Biochemist: An isoleucine sits in a long loop of our target, a DUF488 domain-containing protein from Anaerovibrio, and a minibinder is modelled against it.

Target: MIYVSRYANPELRKGLYTPVRISIGTPKWPLGYILAGEIKELMPFGLKDIGDIEEFKQRYFNRLDRYGVDLIQNRLDCFTQYGRDVVLLCYEDIRKGPADWCHRTMFAEWWKLRTGELIGELKDESKFKKAQPKESNWVELPLF

Starting binder: NNYYPDFDYQTPEFMKAFVKAGDFYAEALKLKEAGDMEGFKKVVDEAFSESEKNKYYKLLLELFLKQILQ

Predicted complex (target, then binder):
Amino acid sequence: MIYVSRYANPELRKGLYTPVRISIGTPKWPLGYILAGEIKELMPFGLKDIGDIEEFKQRYFNRLDRYGVDLIQNRLDCFTQYGRDVVLLCYEDIRKGPADWCHRTMFAEWWKLRTGELIGELKDESKFKKAQPKESNWVELPLF
Amino acid sequence: NNYYPDFDYQTPEFMKAFVKAGDFYAEALKLKEAGDMEGFKKVVDEAFSESEKNKYYKLLLELFLKQILQ
Repeated sequence: MIYVSRYANPELRKGLYTPVRISIGTPKWPLGYILAGEIKELMPFGLKDIGDIEEFKQRYFNRLDRYGVDLIQNRLDCFTQYGRDVVLLCYEDIRKGPADWCHRTMFAEWWKLRTGELIGELKDESKFKKAQPKESNWVELPLF
Repeated sequence: NNYYPDFDYQTPEFMKAFVKAGDFYAEALKLKEAGDMEGFKKVVDEAFSESEKNKYYKLLLELFLKQILQ
């Protein structure tokens, strides 16, 4: 099974998963678990300065399409073929609201569109504070 | 750092060792939390004895044991 999550999700410290980085940078704090590796093809290189979520998503999907399903499946297989659930990781706590979006949900959407397979958000039972809206220009995300 | 610094993360040899070290972590942690320190010591000793021929597994055991003993 493949999931996506934020790094700080305490479920990851149970030792039940293969945690894999898909953010450009690495966490600056001790996670309480060891990363198995990374998948560079899923990282949003060159896209981090795009603030418009719809432009970001379009460019991210174009990149994934350029790699193609077979290549990305091969990268995932490097981790999934050993009988332990894999979790693809980046930073944002998407529970806070639409302004706290992350490319991990765009990857999950793209994967469903191209393969029909579901990649879900790993359960996160930590406490959080919902972001308070100051302006009403939020864009609804397809996988929220 | 949250990575293992001296190896290729994506090789079959590394990944087999990573999963095996994770199984050790889950068992050792359970025994320690249950207060079964004889069982904990046995599991740790058996894992490290087995690790002598596998550089990835030995180093991953050291990292995972450090997480348990912190």

Structural biologist: Every structure and binding verdict here comes from computation rather than experiment. Mutations are always in the binder, and each mutant is compared with the baseline, the best design so far.

Biochemist: Does N2M with Y25E enhance predicted affinity?

Structural biologist: No, it is greatly diminished, and no reliable pose emerges. Loop residue N2 hydrogen-bonds to the target backbone at W29 and L31, and Y25, in helix 1, at R13. Methionine's side chain cannot replace such bonds, though either mutation could be responsible.

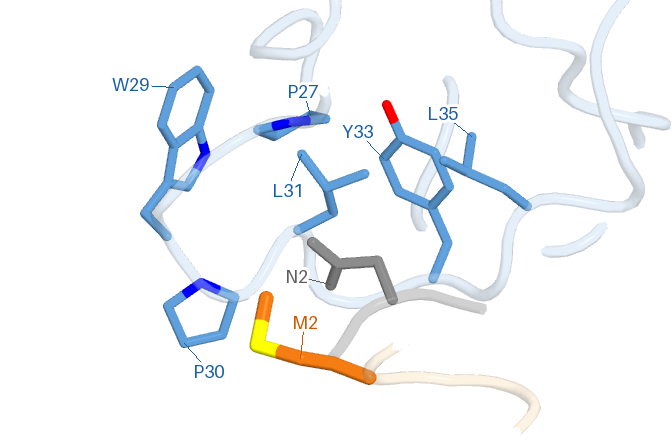
N2M laid onto the earlier pose near target W29 and L31, with old side chains gray, new ones orange and target residues blue. Dashes in these pictures mark polar contacts in a single prediction; the text follows the consensus of the predictions, so the two can differ.

Biochemist: Is N2H with F18W likely to harm binding?

Structural biologist: Yes, likely harmful. H2 only grazes target R21. In helix 1, F18 lies against target P19, I34, L35 and A36; the bulkier tryptophan reaches T18 but loses I34.

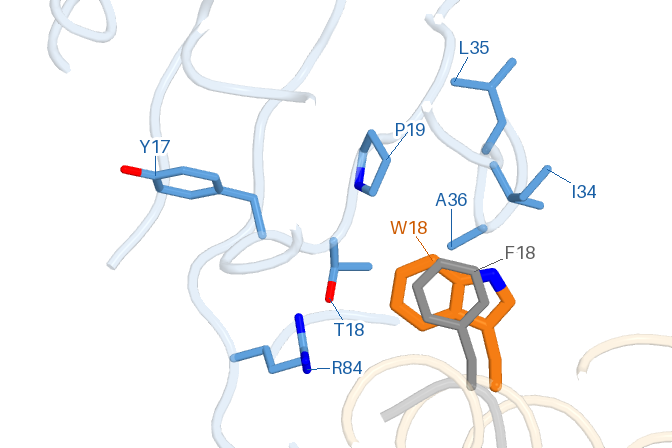
F18W beside target T18, P19 and I34.

Biochemist: How would you rate Q10D with A26D?

Structural biologist: It hurts badly in the prediction, leaving no trustworthy pose. Both mutations add negative charge to helix 1, where Q10 rests on target F79 and A26 has no steady partner. Carboxylates may be costly to bury here.

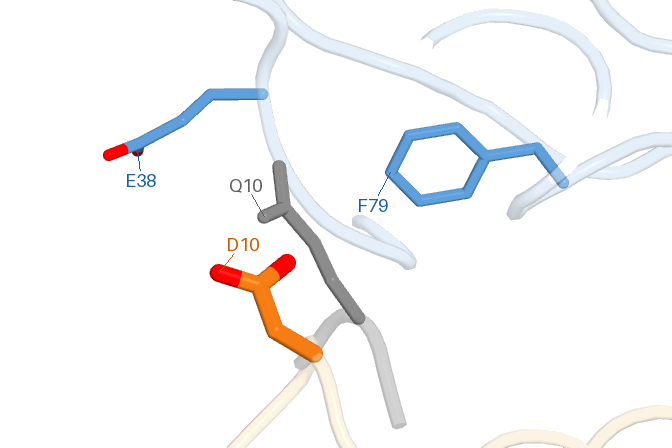
Q10D near target E38 and F79.

Biochemist: Which way does affinity move with M15W and V19Y?

Structural biologist: Sharply downward in the model, with no dependable pose. M15 nestles against target A36, F79 and Y82, while V19 makes a backbone hydrogen bond with target R84. Two large rings a helical turn apart may crowd the interface.

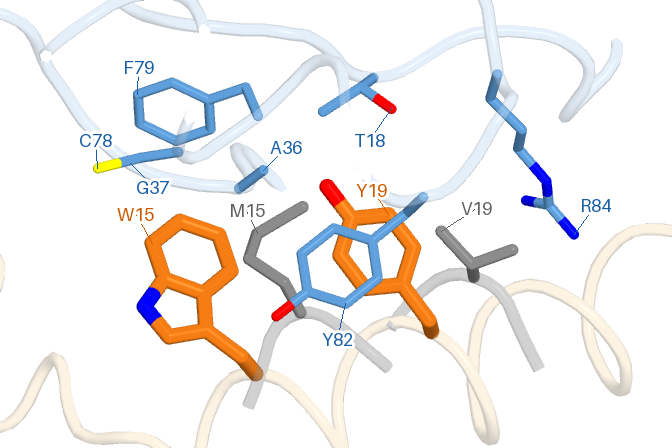
M15W and V19Y near target F79, Y82 and R84.

Biochemist: Does N2L with V19Q bring stronger binding?

Structural biologist: No, predicted binding weakens. Q19 keeps the backbone bond and leans on target Y82 and R84, but L2 finds no lasting partner, and neighboring Y3 leaves target L35 and G37. The loosened loop may outweigh the gain.

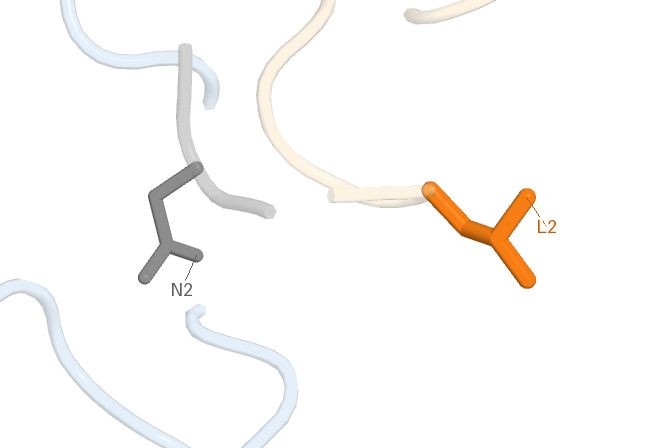
N2L, with the old binder laid onto the new pose and no target residue close enough to draw.

Biochemist: Does D23N with Q67Y show enhanced affinity?

Structural biologist: Yes, predicted affinity is enhanced, making this the baseline. N23 gives up a salt bridge to target R84. In helix 3, however, Q67 touches only target G32, whereas tyrosine covers G32, Y33 and I34. The broad ring plausibly compensates, though neither mutation is tested alone.

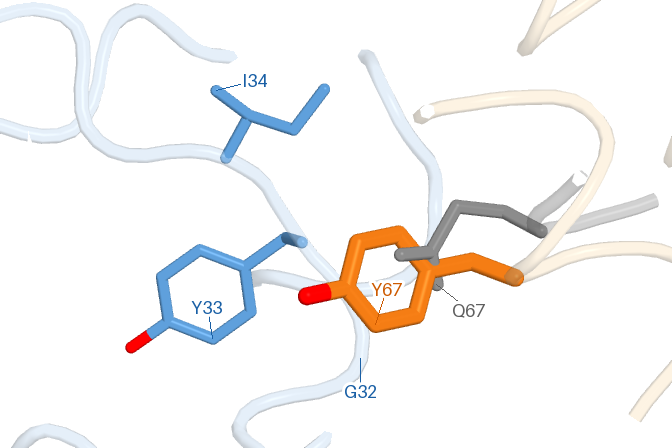
Q67Y beside target G32, Y33 and I34.

Biochemist: Is F14I with V19A likely to be harmful?

Structural biologist: Yes, likely very harmful. F14, in helix 1, covers target A36, and isoleucine loses that contact. A19 still touches target R84 and adds Y82, so I suspect the missing ring.

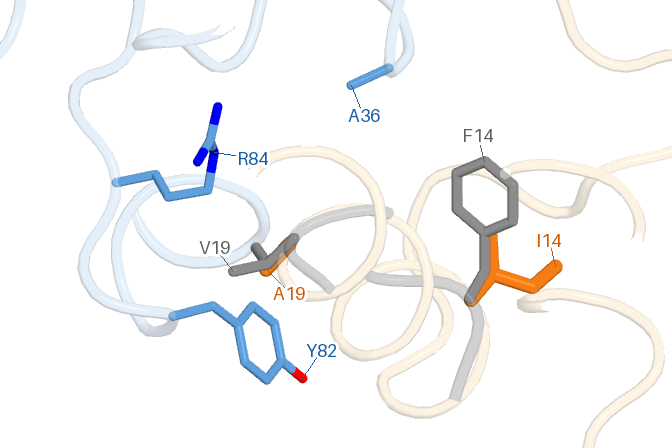
V19A and F14I near target A36, Y82 and R84.

Biochemist: Q10M with Y25Q: helps, hurts or neutral?

Structural biologist: It is predicted to hurt greatly. M10 keeps target F79 but cannot make the hydrogen bond to the E38 backbone that Q10 has in this baseline. Q25 retains target G15 while losing K14 and the R13 bond.

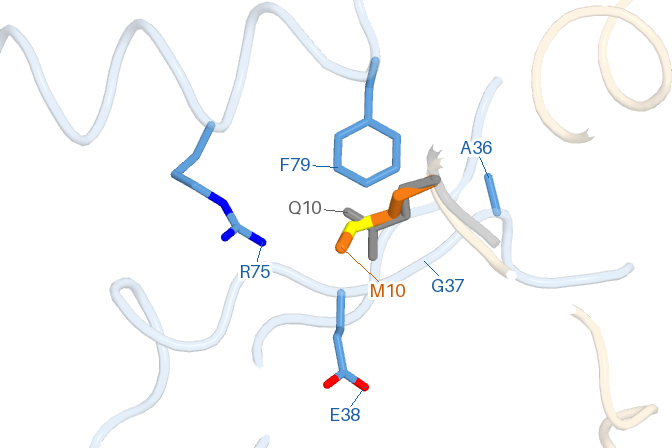
Q10M near target E38 and F79.

Biochemist: Where does affinity go with Y9E and F64Y?

Structural biologist: Upward in the model, so both are carried forward. Loop position 9 has no steady target contact before or after, and position 64, in helix 3, stays on target I34. Binder F7 picks up target G37, but the contacts don't clearly explain the improvement.

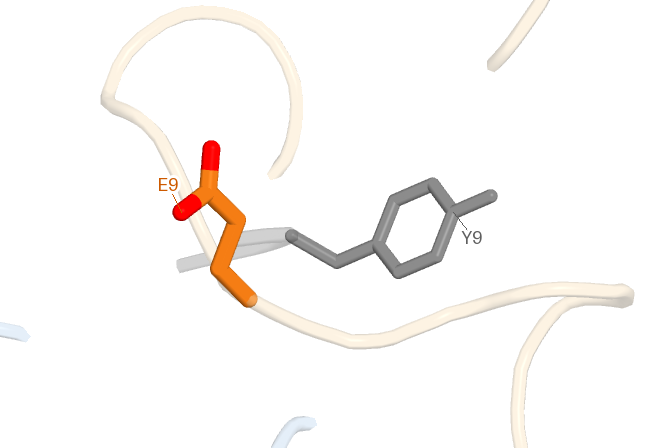
Y9E, with no target residue close enough to draw.

Biochemist: Do Y3W and F18W strengthen binding?

Structural biologist: No, computed binding weakens greatly. Y3 hydrogen-bonds to target R21 and E38; tryptophan lacks its hydroxyl and merely brushes I34, while binder N2 loses its backbone partners. W18 gains hydrogen bonds to the target backbone at I34 and L35, but again stops packing against I34.

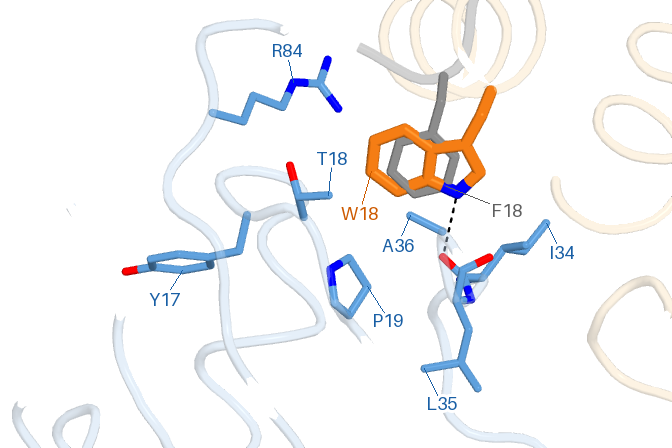
F18W near target I34, L35 and A36.

Biochemist: Is affinity enhanced by F14Y with F18E?

Structural biologist: No, the predicted loss is large, with no credible pose. Y14 only adds a hydroxyl to the ring over target A36. E18 puts a charge where phenylalanine meets the nonpolar P19, I34 and L35 of the target, making it the likelier cause.

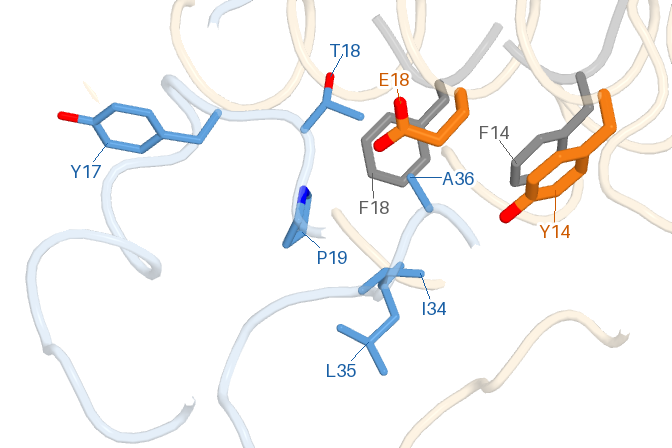
F18E and F14Y near target P19, I34 and A36.

Biochemist: Would F7N with F14Y harm binding?

Structural biologist: Yes, it is likely harmful. Y14 preserves the contact with target A36, but N7 leaves target G37 and only skims E38 and K40. The small amide may be a poor substitute for a ring in this loop.

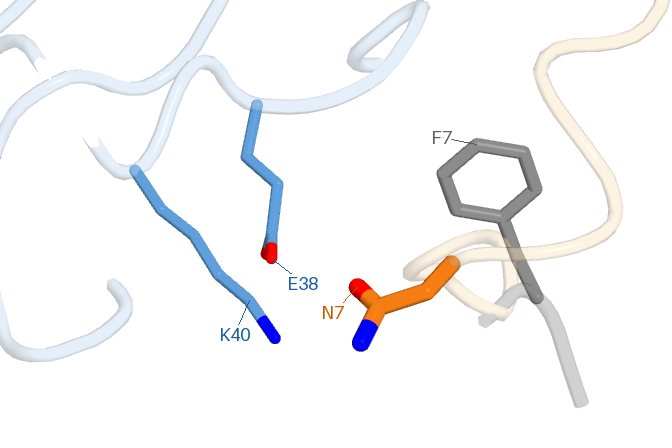
F7N near target E38 and K40, with the old binder laid onto the new pose.

Biochemist: How do you rate Q10N with A26V?

Structural biologist: It helps in the prediction and becomes the baseline. The shorter N10 lets go of target F79, while valine settles on target G15, which alanine scarcely reaches. The binder's loop also rearranges: N2 trades target W29 and L31 for a hydrogen bond to E38, and Y3 bonds to the L35 backbone. Neither mutation can take sole credit.

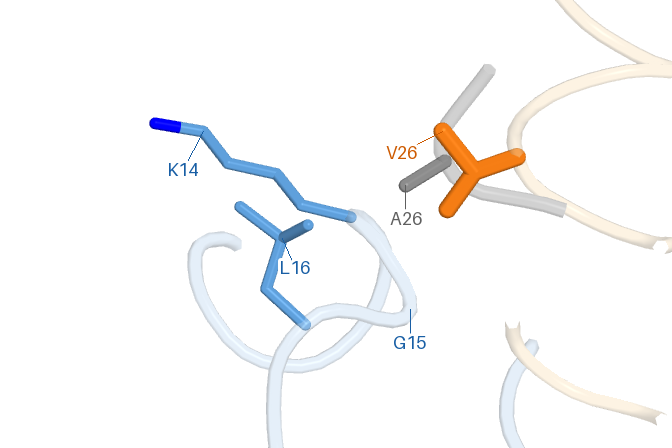
A26V beside target K14, G15 and L16.

Biochemist: Which direction does affinity take with M15F and Y64R?

Structural biologist: Steeply downward, as modelled. F15 keeps methionine's partners and adds target T18; R64 keeps target I34 and bonds to the G15 backbone. Elsewhere, Y3 loses its bond to target L35, and D6 its salt bridge with target K40. The new side chains may nudge the binder out of place.

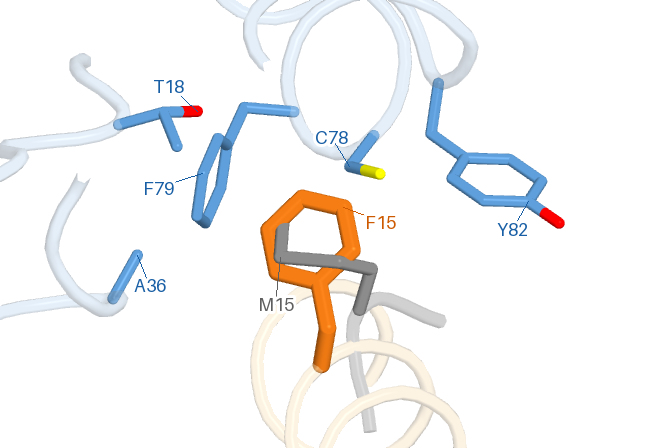
M15F near target T18, F79 and Y82.

Biochemist: Does stronger binding result from G22L with Y67Q?

Structural biologist: No, it is expected to weaken. L22, in helix 1, reaches target G15 and R84, which glycine hardly touches. Q67 bonds to the target's G32 backbone but gives up Y33, consistent with a ring being useful there. Binder F7 also slips off target E38 and F79.

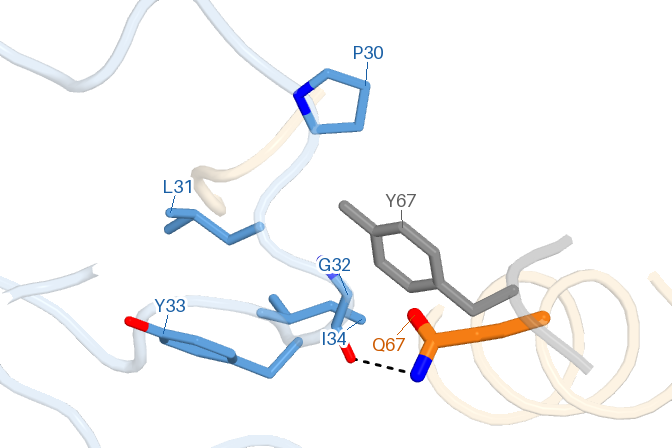
Y67Q beside target G32 and Y33.

Biochemist: Does F7I with G22E enhance affinity?

Structural biologist: No, predicted affinity is much diminished, and the pose is uncertain. In this baseline F7 spans target E38, R75, C78 and F79, which isoleucine may be too short to do. E22 also brings bulk and charge to a former glycine, so the cause is unresolved.

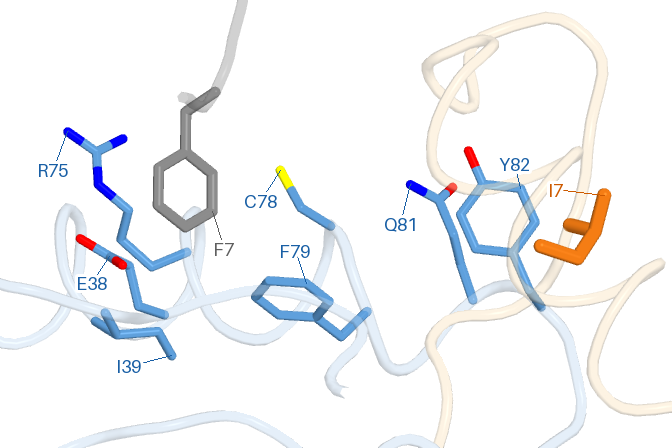
F7I laid onto the earlier pose near target E38, R75, C78 and F79.

Biochemist: Are Y25N and L63I likely to do harm?

Structural biologist: Yes, likely severe harm, with no convincing pose. Asparagine is probably too short to copy tyrosine's bond to target R13 and its packing along K14 and G15. L63 meets target I34, and isoleucine's branching may fit helix 3 less well.

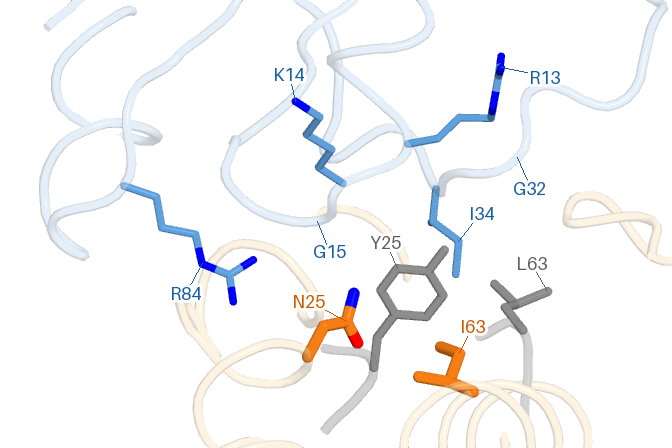
Y25N and L63I near target R13, G15 and I34.

Biochemist: What is your rating of F7Y with M15R?

Structural biologist: It hurts heavily in the model, and the binder shifts. Y7 loses phenylalanine's partners and just grazes target A36. R15 hydrogen-bonds to target Q81 and keeps Y82 but abandons A36 and F79, suggesting that this nonpolar patch suits a charge poorly.

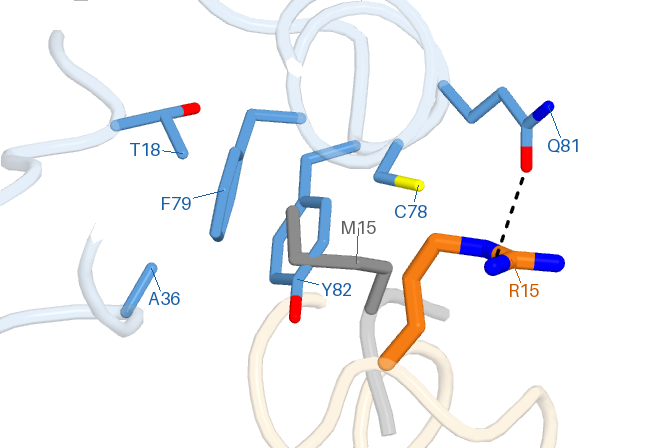
M15R near target A36, F79, Q81 and Y82.

Biochemist: Which design comes out best overall?

Structural biologist: The one carrying Y9E, Q10N, D23N, A26V, F64Y and Q67Y. It has a confident pose and is predicted to bind far better than the start.

Final binder: NNYYPDFDENTPEFMKAFVKAGNFYVEALKLKEAGDMEGFKKVVDEAFSESEKNKYYKLLLELYLKYILQ

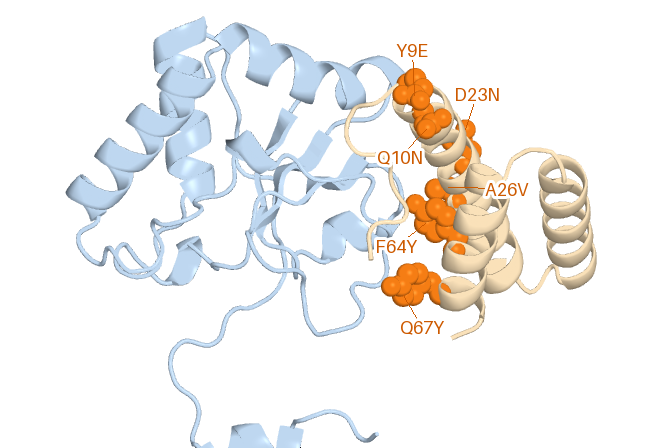
The final complex, with the target pale blue, the binder pale orange and side chains differing from the start as orange spheres.

Biochemist: So what does this target want from a binder?

Structural biologist: The predictions favor nonpolar cover for its loop. Binder Y3, F18, L60, L63 and Y64 surround target I34, F14 covers A36, and Y67 lies across G32 and Y33. Against the target's F79 helix, they favor phenylalanine at binder position 7 and flexible methionine at 15. At target R13 to G15, they favor Y25, with its ring and hydrogen bond, beside a compact V26.

Polar contacts complete the interface: binder N2 and Y4 with target E38, D6 with K40, and N23 with R84. Since mutations come in pairs, individual preferences remain inferences, but the predictions argue against bigger rings at binder positions 3, 15 and 18, charges at 15 and 18, and removing the rings at 7, 14, 25 or 67.